Engineer: A lone histidine sits among lysines and arginines at this site on the SAND domain of Drosophila Deformed epidermal autoregulatory factor 1.

The target: SENPSTQHNEVFQIRCKTTCAELYRSKLGSGGRGRCVKYKDKWHTPSEFEHVCGRGSSKDWKRSIKYGGKSLQSLIDEGTLT

The starting antibody Fv: VH: EVQLVESGGGLVQPGGSLRLSCAASGFTFSIYQMNWVRQAPGKGLEWVGEIRHELLDYTTHYAESVKGRFTISRDDSKNSLYLQMNSLKTEDTAVYYCARDLSPYGGLSYYYYTIDPWGQGTTVTVSS VL: DIVMTQTPLSLSVTPGQPASISCKSSQSLQYGKDKSDLNWVLQKPGQSPQRLIYEGSNRFSGVPDRFSGSGSGTDFTLKISRVEAEDVGVYYCMQDEEYWTFGQGTKLEIK

Predicted starting complex, target first:
């Protein structure tokens, strides 16, 4: 159910290394394959954004991309991100 | 051979300006983010600022101590990095190094990048 | 800003003996699965800096295997298993998670 205390913004201000971008949660898609990361009017999948930021060798965008100091993986584990 | 060569240092009075250059060779300069680092006489290493590559729109960031006075730029067609230093202070006296960030497009591969190049540095002296 | 605290600030070591340098960051440096944005940089007397270790524990080619980096999160260690005369210089830890920040440096000397 929609409880006001559990409402989350559609757009997350995310970071990969020193680069900030916007994650649009509704565009994430199955397996994170959607072009949901907006950086300077360009759209990327999370994996593409990881590559642009120089983290592509990790092959783990969920841990390379952070929101509020927490990895996206941590947010998925706690149920904040699906 | 992978190389970075700094130039443009010299003696300048407080309040003056100086432009440093860093020439890169032996690697694909355009896919790397680049940094300036300085070392005052007898002191440790201090980060000055960064400039990102084209896919990150050449955005820059600076240490608080130089913000508003220093500007980093690059010219990928000339494999060159620049540091424009304005309103110089005696505290800016240092050897200046350019350095490659280990965040190339796609990510760093240990196998393909066997050395971490640093140039000899260029000396800036700000003195009355 | 991420603060890097390095200890000790100086070491005097008999050749052939081990050396250990500690580095602590004010924030976790972990990224990806098993990688940390932690580097070790050596500046030999009269020379430019050179990076020995990246991502916490990976040696650059040409760096002797007597140098090893370990640690994770906020606590990192550089060890030299058997110090040689060529190892003299100043060792800096450096984070590259959010911009760059260096520790204060550890001067290694031979006694």
């Amino acid at each position: 159910s929609e409880n006001p205390s559990t409402q989350h913004n559609e757009v997350f201000q995310i970071r990969c290394k020193t680069t900030c971008a916007e994650l649009y949660r509704s565009k994430l898609g199955s397996g994170g394959r959607g072009r949901c990361v907006k950086y300077k009017d360009k759209w990327h999948t999370p994996s593409e954004f990881e590559h642009v930021c120089g983290r592509g060798s990790s092959k783990d965008w969920k841990r390379s991309i952070k929101y509020g100091g927490k990895s996206l993986q941590s947010l998925i584990d706690e149920g904040t991100l699906t | 051979e992978v190389q970075l060569v700094e130039s443009g240092g010299g003696l300048v009075q407080p309040g003056g300006s100086l432009r440093l250059s860093c020439a890169a060779s032996g690697f694909t300069f355009s896919i790397y983010q680049m940094n300036w680092v300085r070392q005052a006489p007898g002191k440790g290493l201090e980060w000055v600022g960064e400039i990102r590559h084209e896919l990150l729109d050449y955005t820059t960031h600076y240490a608080e101590s130089v913000k508003g006075r220093f500007t980093i730029s690059r010219d990928d067609s000339k494999n060159s990095l620049y540091l424009q230093m304005n309103s110089l202070k005696t505290e800016d006296t240092a050897v200046y190094y350019c350095a490659r960030d280990l965040s190339p497009y796609g990510g760093l591969s240990y196998y393909y990048y066997t050395i971490d190049p640093w140039g000899q540095g260029t000396t800036v002296t700000v003195s009355s | 800003d991420i603060v890097m605290t390095q200890t000790p600030l100086s070491l005097s070591v008999t050749p052939g003996q081990p050396a250990s340098i500690s580095c602590k960051s004010s924030q976790s440096l972990q990224y990806g699965k098993d990688k940390s944005d932690l580097n070790w940089v050596l500046q030999k007397p009269g020379q430019s800096p050179q990076r020995l270790i990246y991502e916490g524990s990976n040696r650059f080619s040409g760096v002797p295997d007597r140098f090893s980096g370990s640690g994770s999160g906020t606590d990192f260690t550089l060890k030299i298993s058997r110090v040689e005369a060529e190892d003299v210089g100043v060792y800096y830890c450096m984070q590259d998670e959010e911009y760059w920040t260096f520790g204060q440096g550890t001067k290694l000397e031979i006694k």

Analyst: Every structure and binding effect here is computed rather than measured. Numbering is sequential along each chain, and the template is the best design so far.

Engineer: Are heavy P104N, light Q30L and light E98Y bad news for binding?

Analyst: No, predicted binding rises, and all three enter the template. The start has no reliable placement. Now light Tyr98 rests against target Arg15 and Thr18, the light Leu30 backbone hydrogen-bonds to target Lys66, and heavy Asn104 grazes target His51 and Gly54. No substitution can take the credit alone.

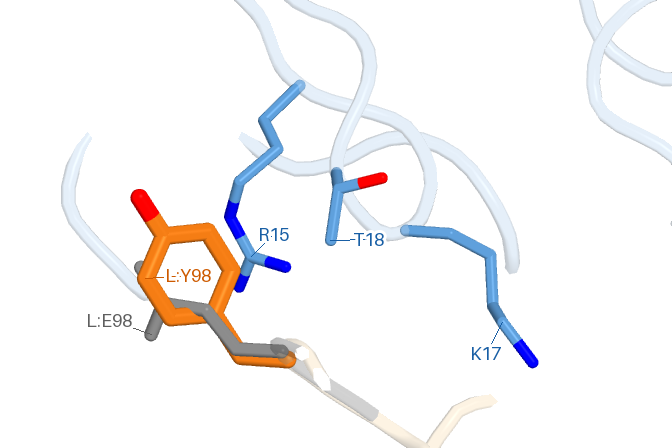
Light E98Y near target Arg15 and Thr18, with the old side chain gray, the new orange and target residues blue. These views use one predicted model apiece and draw its polar contacts as dashes; the text counts only contacts that most of the models share.

Engineer: How do heavy N104S and light Y31D alter the interaction?

Analyst: The predicted interaction is diminished. Light Tyr31, in CDR-L1, lies against target Arg55 in the template, while the variant cannot be placed reliably. A ring may suit this spot better than a short acid.

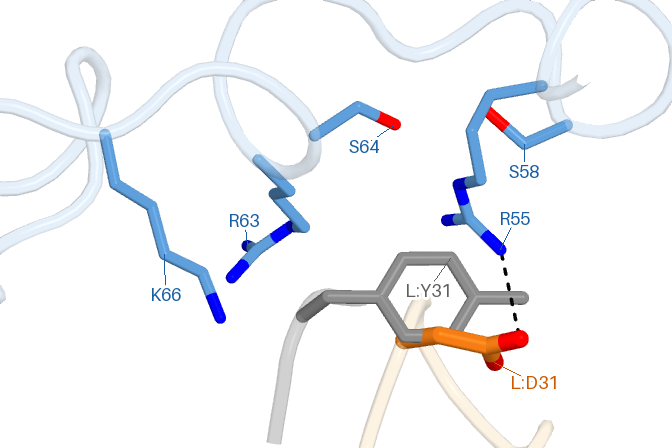
Light Y31D near target Arg55, Ser58 and Ser64.

Engineer: With only heavy H53E and D101Q changed, would binding remain the same?

Analyst: No, it is expected to decrease. The template's heavy His53 hydrogen-bonds to the target Val52 backbone, and heavy Asp101 brushes target Lys17. The variant's position is uncertain, so either change could matter.

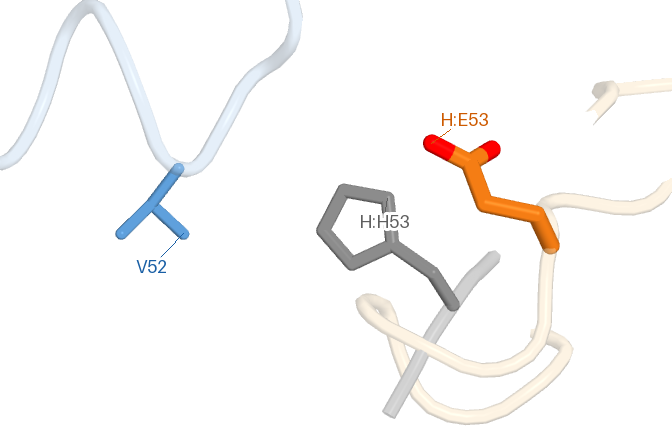
Heavy H53E near target Val52.

Engineer: Tell me if heavy N104L and Y105S compromise binding.

Analyst: Yes, predicted binding is compromised. In CDR-H3, heavy Ser105 loses the backbone hydrogen bond that the tyrosine makes to target His51. Neighboring glycines take over that partner, but heavy His53 and Leu55 release target Val52.

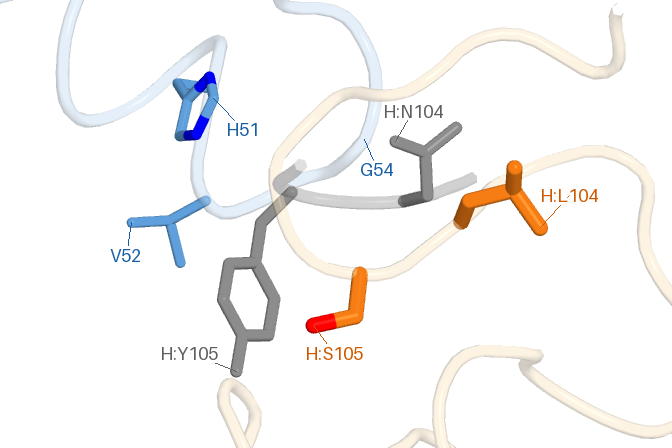
Heavy N104L and Y105S near target His51, Val52 and Gly54.

Engineer: Are heavy S103G, heavy N104Y and light K33Q bad news?

Analyst: No, the prediction is about neutral, and the template stays. Heavy Tyr104 reaches target His51 and Val52, but heavy Arg52 and Tyr105 each lose a hydrogen bond, perhaps cancelling the gain.

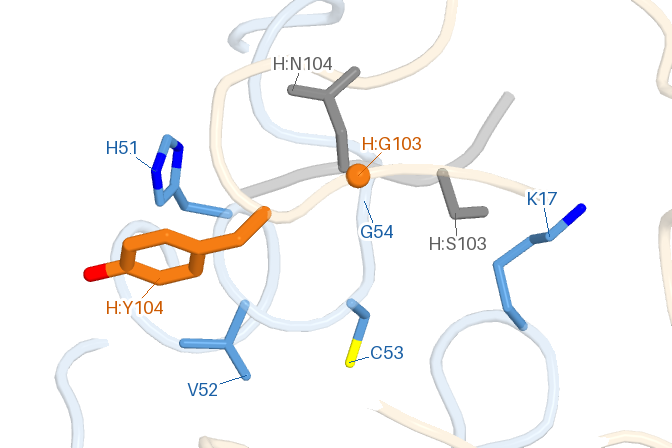
Heavy N104Y and S103G near target His51, Val52 and Gly54.

Engineer: State how heavy S103H, heavy S109Q and light D96W alter the interaction.

Analyst: It is predicted to weaken. Tryptophan removes the salt bridge from light Asp96 to target Lys17. Heavy Asp101 picks up that lysine and heavy His103 bonds to the target Gly54 backbone, but CDR-H2 loses hydrogen bonds to target Thr18 and Tyr39.

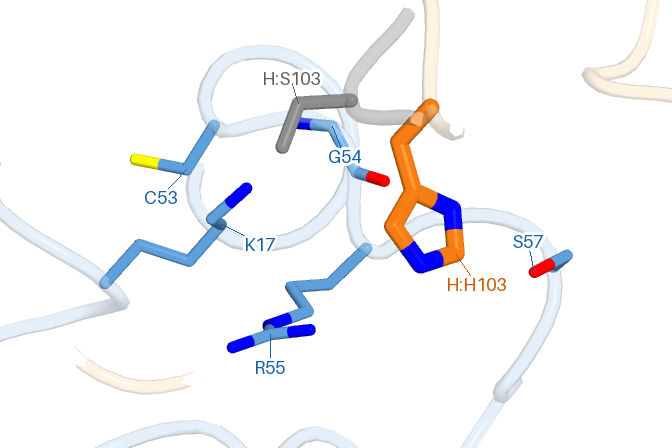
Heavy S103H near target Lys17 and Gly54.

Engineer: If heavy L56V, heavy Y105Q and light Y99S were the only differences, would binding hold?

Analyst: No, computed binding falls sharply, leaving no dependable placement. In the template, heavy Leu56 nestles against target Tyr39 and Val52, heavy Tyr105 bonds to target His51, and light Tyr99 covers target Thr18. Smaller side chains may fill these spaces poorly.

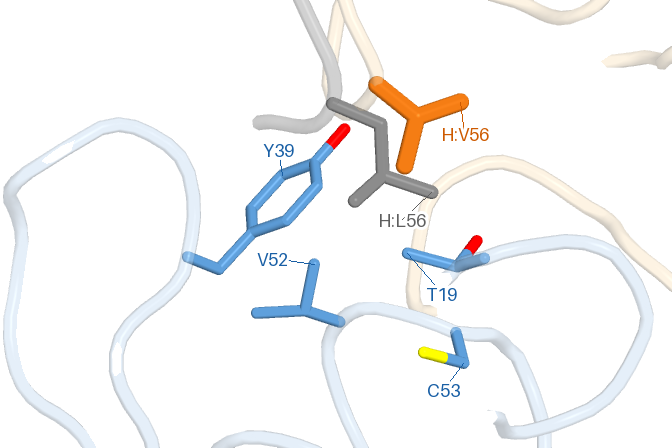
Heavy L56V near target Thr19, Tyr39 and Val52.

Engineer: Do heavy L108G, Y111S and I115T compromise binding?

Analyst: They don't; predicted binding strengthens greatly, and all three join the template. None of these CDR-H3 positions steadily touches the target before or after, so contacts don't explain it. Less bulk might let the loop settle differently.

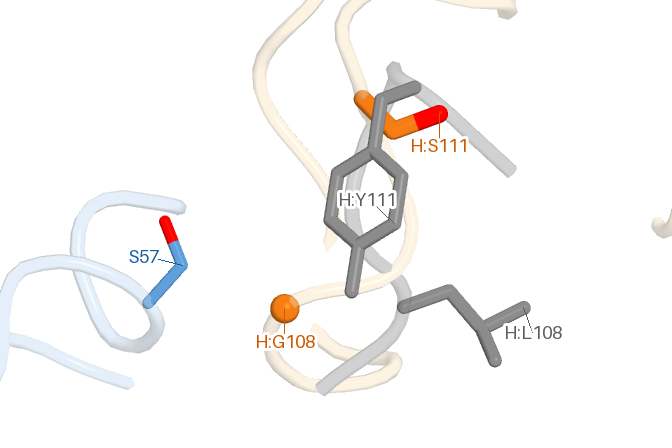
Heavy L108G and Y111S with target Ser57.

Engineer: Are heavy Y105Q and light D37R bad news?

Analyst: Yes, predicted binding suffers badly, and the placement becomes unreliable. The template's light Asp37 forms a salt bridge with target Arg55, so reversing its charge plausibly causes repulsion. Replacing heavy Tyr105, a partner of target His51, may also contribute.

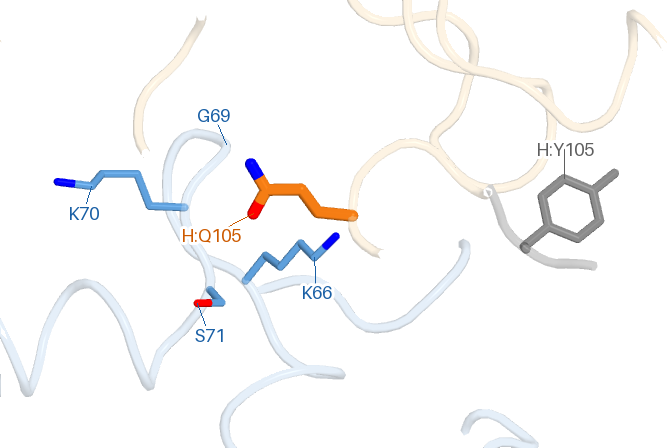
Heavy Y105Q, with the old binder laid onto the new pose, near target Lys66 and Lys70.

Engineer: What do heavy R52N, heavy N104P and light L30T do to the interaction?

Analyst: They leave it about unaltered in the prediction and are not kept. Heavy Asn52 lacks arginine's hydrogen bonds to target Thr18 and Thr19, and light Thr30 leaves target Lys66. New CDR-H3 backbone bonds to target His51 and Ser57 may compensate.

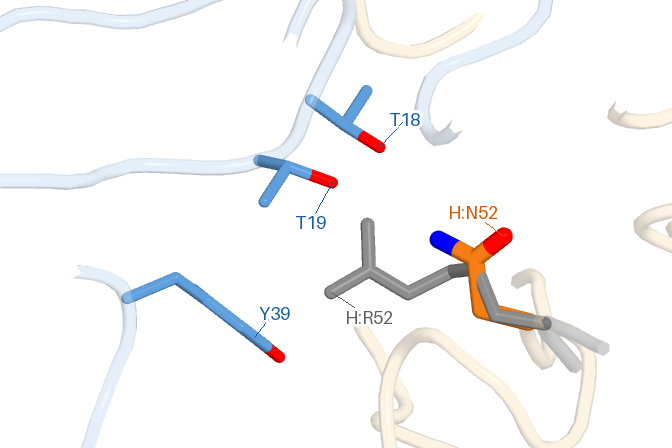
Heavy R52N near target Thr18, Thr19 and Tyr39.

Engineer: Would binding stay the same with just heavy Y110N, light E97W and light Y99S?

Analyst: No, it is expected to drop steeply. In CDR-L3, light Glu97 pairs with target Arg15 and Lys66, salt bridges that tryptophan cannot make. The light Tyr99 ring also goes, and without a trustworthy placement the cause stays open.

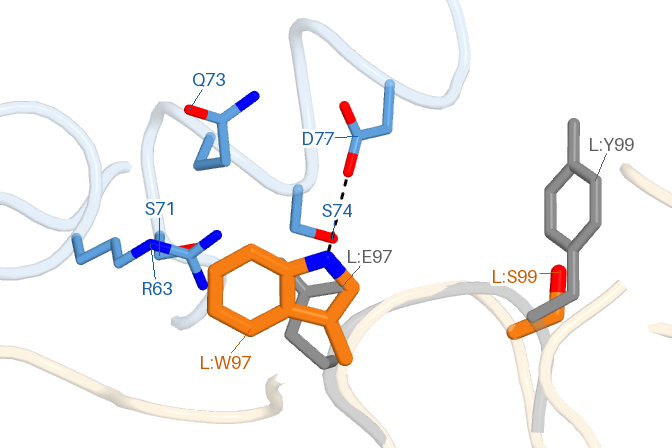
Light E97W and Y99S, with the old binder laid onto the new pose, near target Arg63, Gln73 and Ser74.

Engineer: Tell me if heavy E50Y and light D37N compromise binding.

Analyst: Yes, severely, according to the prediction, which finds no settled position. This step removes two acids: heavy Glu50, hydrogen-bonded to target Thr18, and light Asp37, paired with target Arg55. Lost charge or added bulk could be responsible.

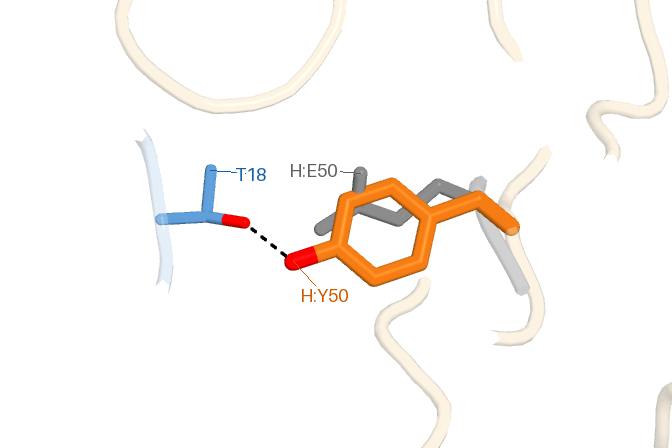
Heavy E50Y near target Thr18.

Engineer: Are heavy E50L and G107N bad news?

Analyst: No, predicted binding is about level, and the template stands. Heavy Leu50 still presses against target Thr18, while heavy Gln33 supplies a replacement hydrogen bond. That acid seems dispensable, which points to tyrosine's bulk or light D37N in the previous step.

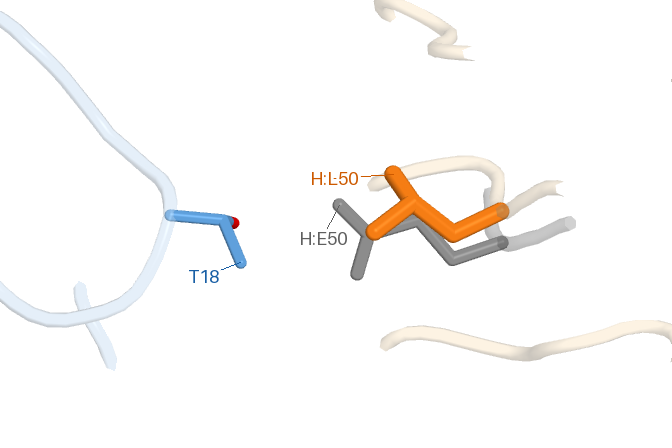
Heavy E50L near target Thr18.

Engineer: How do heavy R52Q and light D34G alter the interaction?

Analyst: The predicted interaction is enhanced, and both enter the template. Heavy Gln52 keeps a hydrogen bond to target Thr18, though it drops arginine's others. Nearby, heavy Asp57 gains a salt bridge to target Lys40, and heavy Thr59 bonds to target Tyr39 and Lys40. Glutamine may shed positive charge while keeping a reach that asparagine lacks. Light position 34 makes no steady contact either way, but could act indirectly.

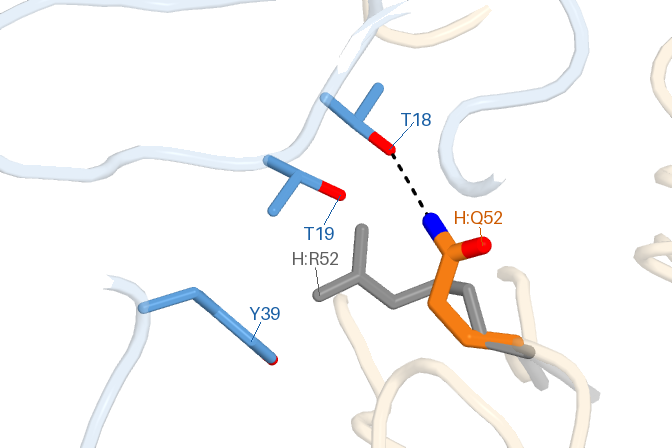
Heavy R52Q near target Thr18, Thr19 and Tyr39.

Engineer: With only heavy S103N, light E97W and light Y99L changed, would binding remain the same?

Analyst: No, modelled binding decreases greatly. Light Trp97 still touches target Arg15 and Lys66 but without salt bridges, and light Leu99 stays against target Thr18. The heavy chain's bridges to target Lys17 and Lys40 also vanish, suggesting that packing cannot replace charge pairing here.

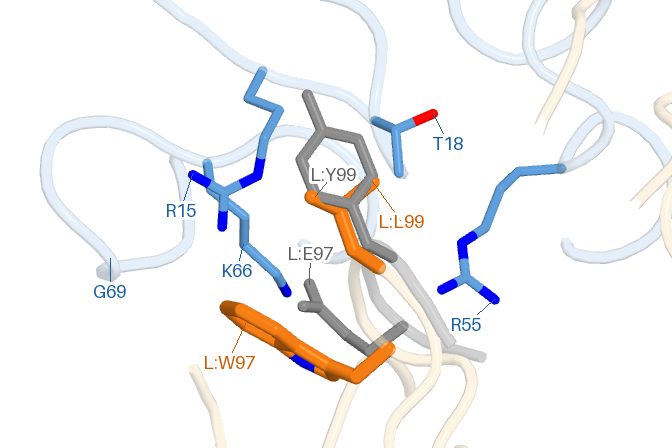
Light E97W and Y99L near target Arg15, Thr18 and Lys66.

Engineer: Do heavy H53L and L55Y compromise binding?

Analyst: Yes, predicted binding weakens. Heavy Tyr55 takes over the histidine's hydrogen bond to the target Val52 backbone, but heavy Leu53 makes no steady contact, and heavy Leu56 loses contacts with target Thr19, Tyr39 and Val52.

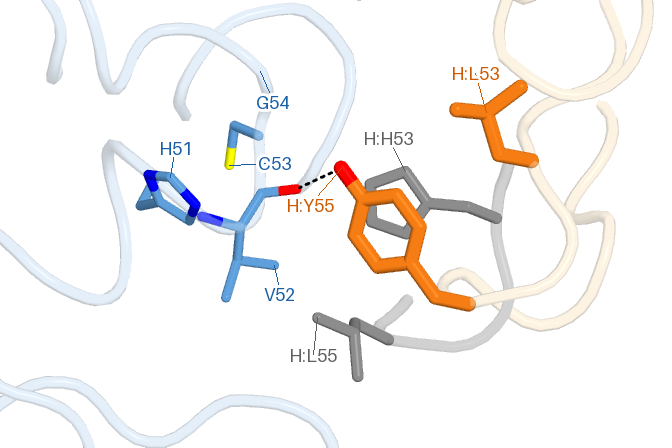
Heavy L55Y and H53L near target His51 and Val52.

Engineer: Which design is best overall?

Analyst: The one with heavy R52Q, P104N, L108G, Y111S and I115T, plus light Q30L, D34G and E98Y. Its predicted binding is far better than the start's, with moderate confidence in the interface.

Its sequence: VH: EVQLVESGGGLVQPGGSLRLSCAASGFTFSIYQMNWVRQAPGKGLEWVGEIQHELLDYTTHYAESVKGRFTISRDDSKNSLYLQMNSLKTEDTAVYYCARDLSNYGGGSYSYYTTDPWGQGTTVTVSS VL: DIVMTQTPLSLSVTPGQPASISCKSSQSLLYGKGKSDLNWVLQKPGQSPQRLIYEGSNRFSGVPDRFSGSGSGTDFTLKISRVEAEDVGVYYCMQDEYYWTFGQGTKLEIK

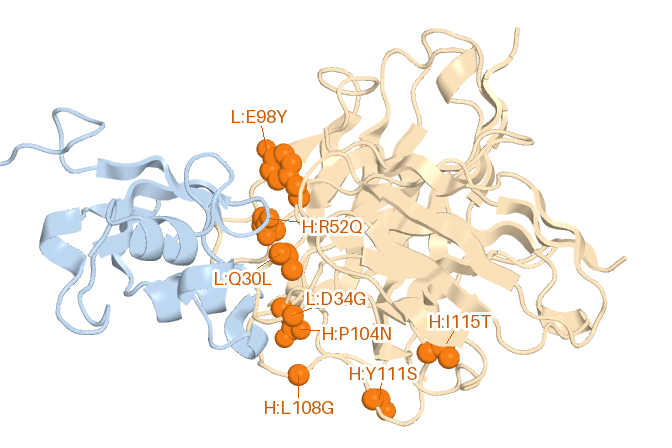
The final complex, with the target pale blue, the binder pale orange and side chains that differ from the start as orange spheres.

Engineer: What does this target want from a binder?

Analyst: The predictions favor acids facing its basic residues: light Asp37 for target Arg55, light Glu97 for target Arg15 and Lys66, heavy Asp57 for target Lys40, and heavy Asp101 for target Lys17. They favor tyrosines for packing at light 31, 98 and 99 and heavy 105. In CDR-H2, they prefer heavy Leu55 and Leu56 around target Val52, with heavy Gln52 and His53 supplying hydrogen bonds. Smaller residues at heavy 108, 111 and 115 help as a group.

They disfavor removing the light chain's acids at 37, 96 and 97, or trading contacting tyrosines for smaller polar residues. Because every step combines substitutions, each single-position preference remains an inference.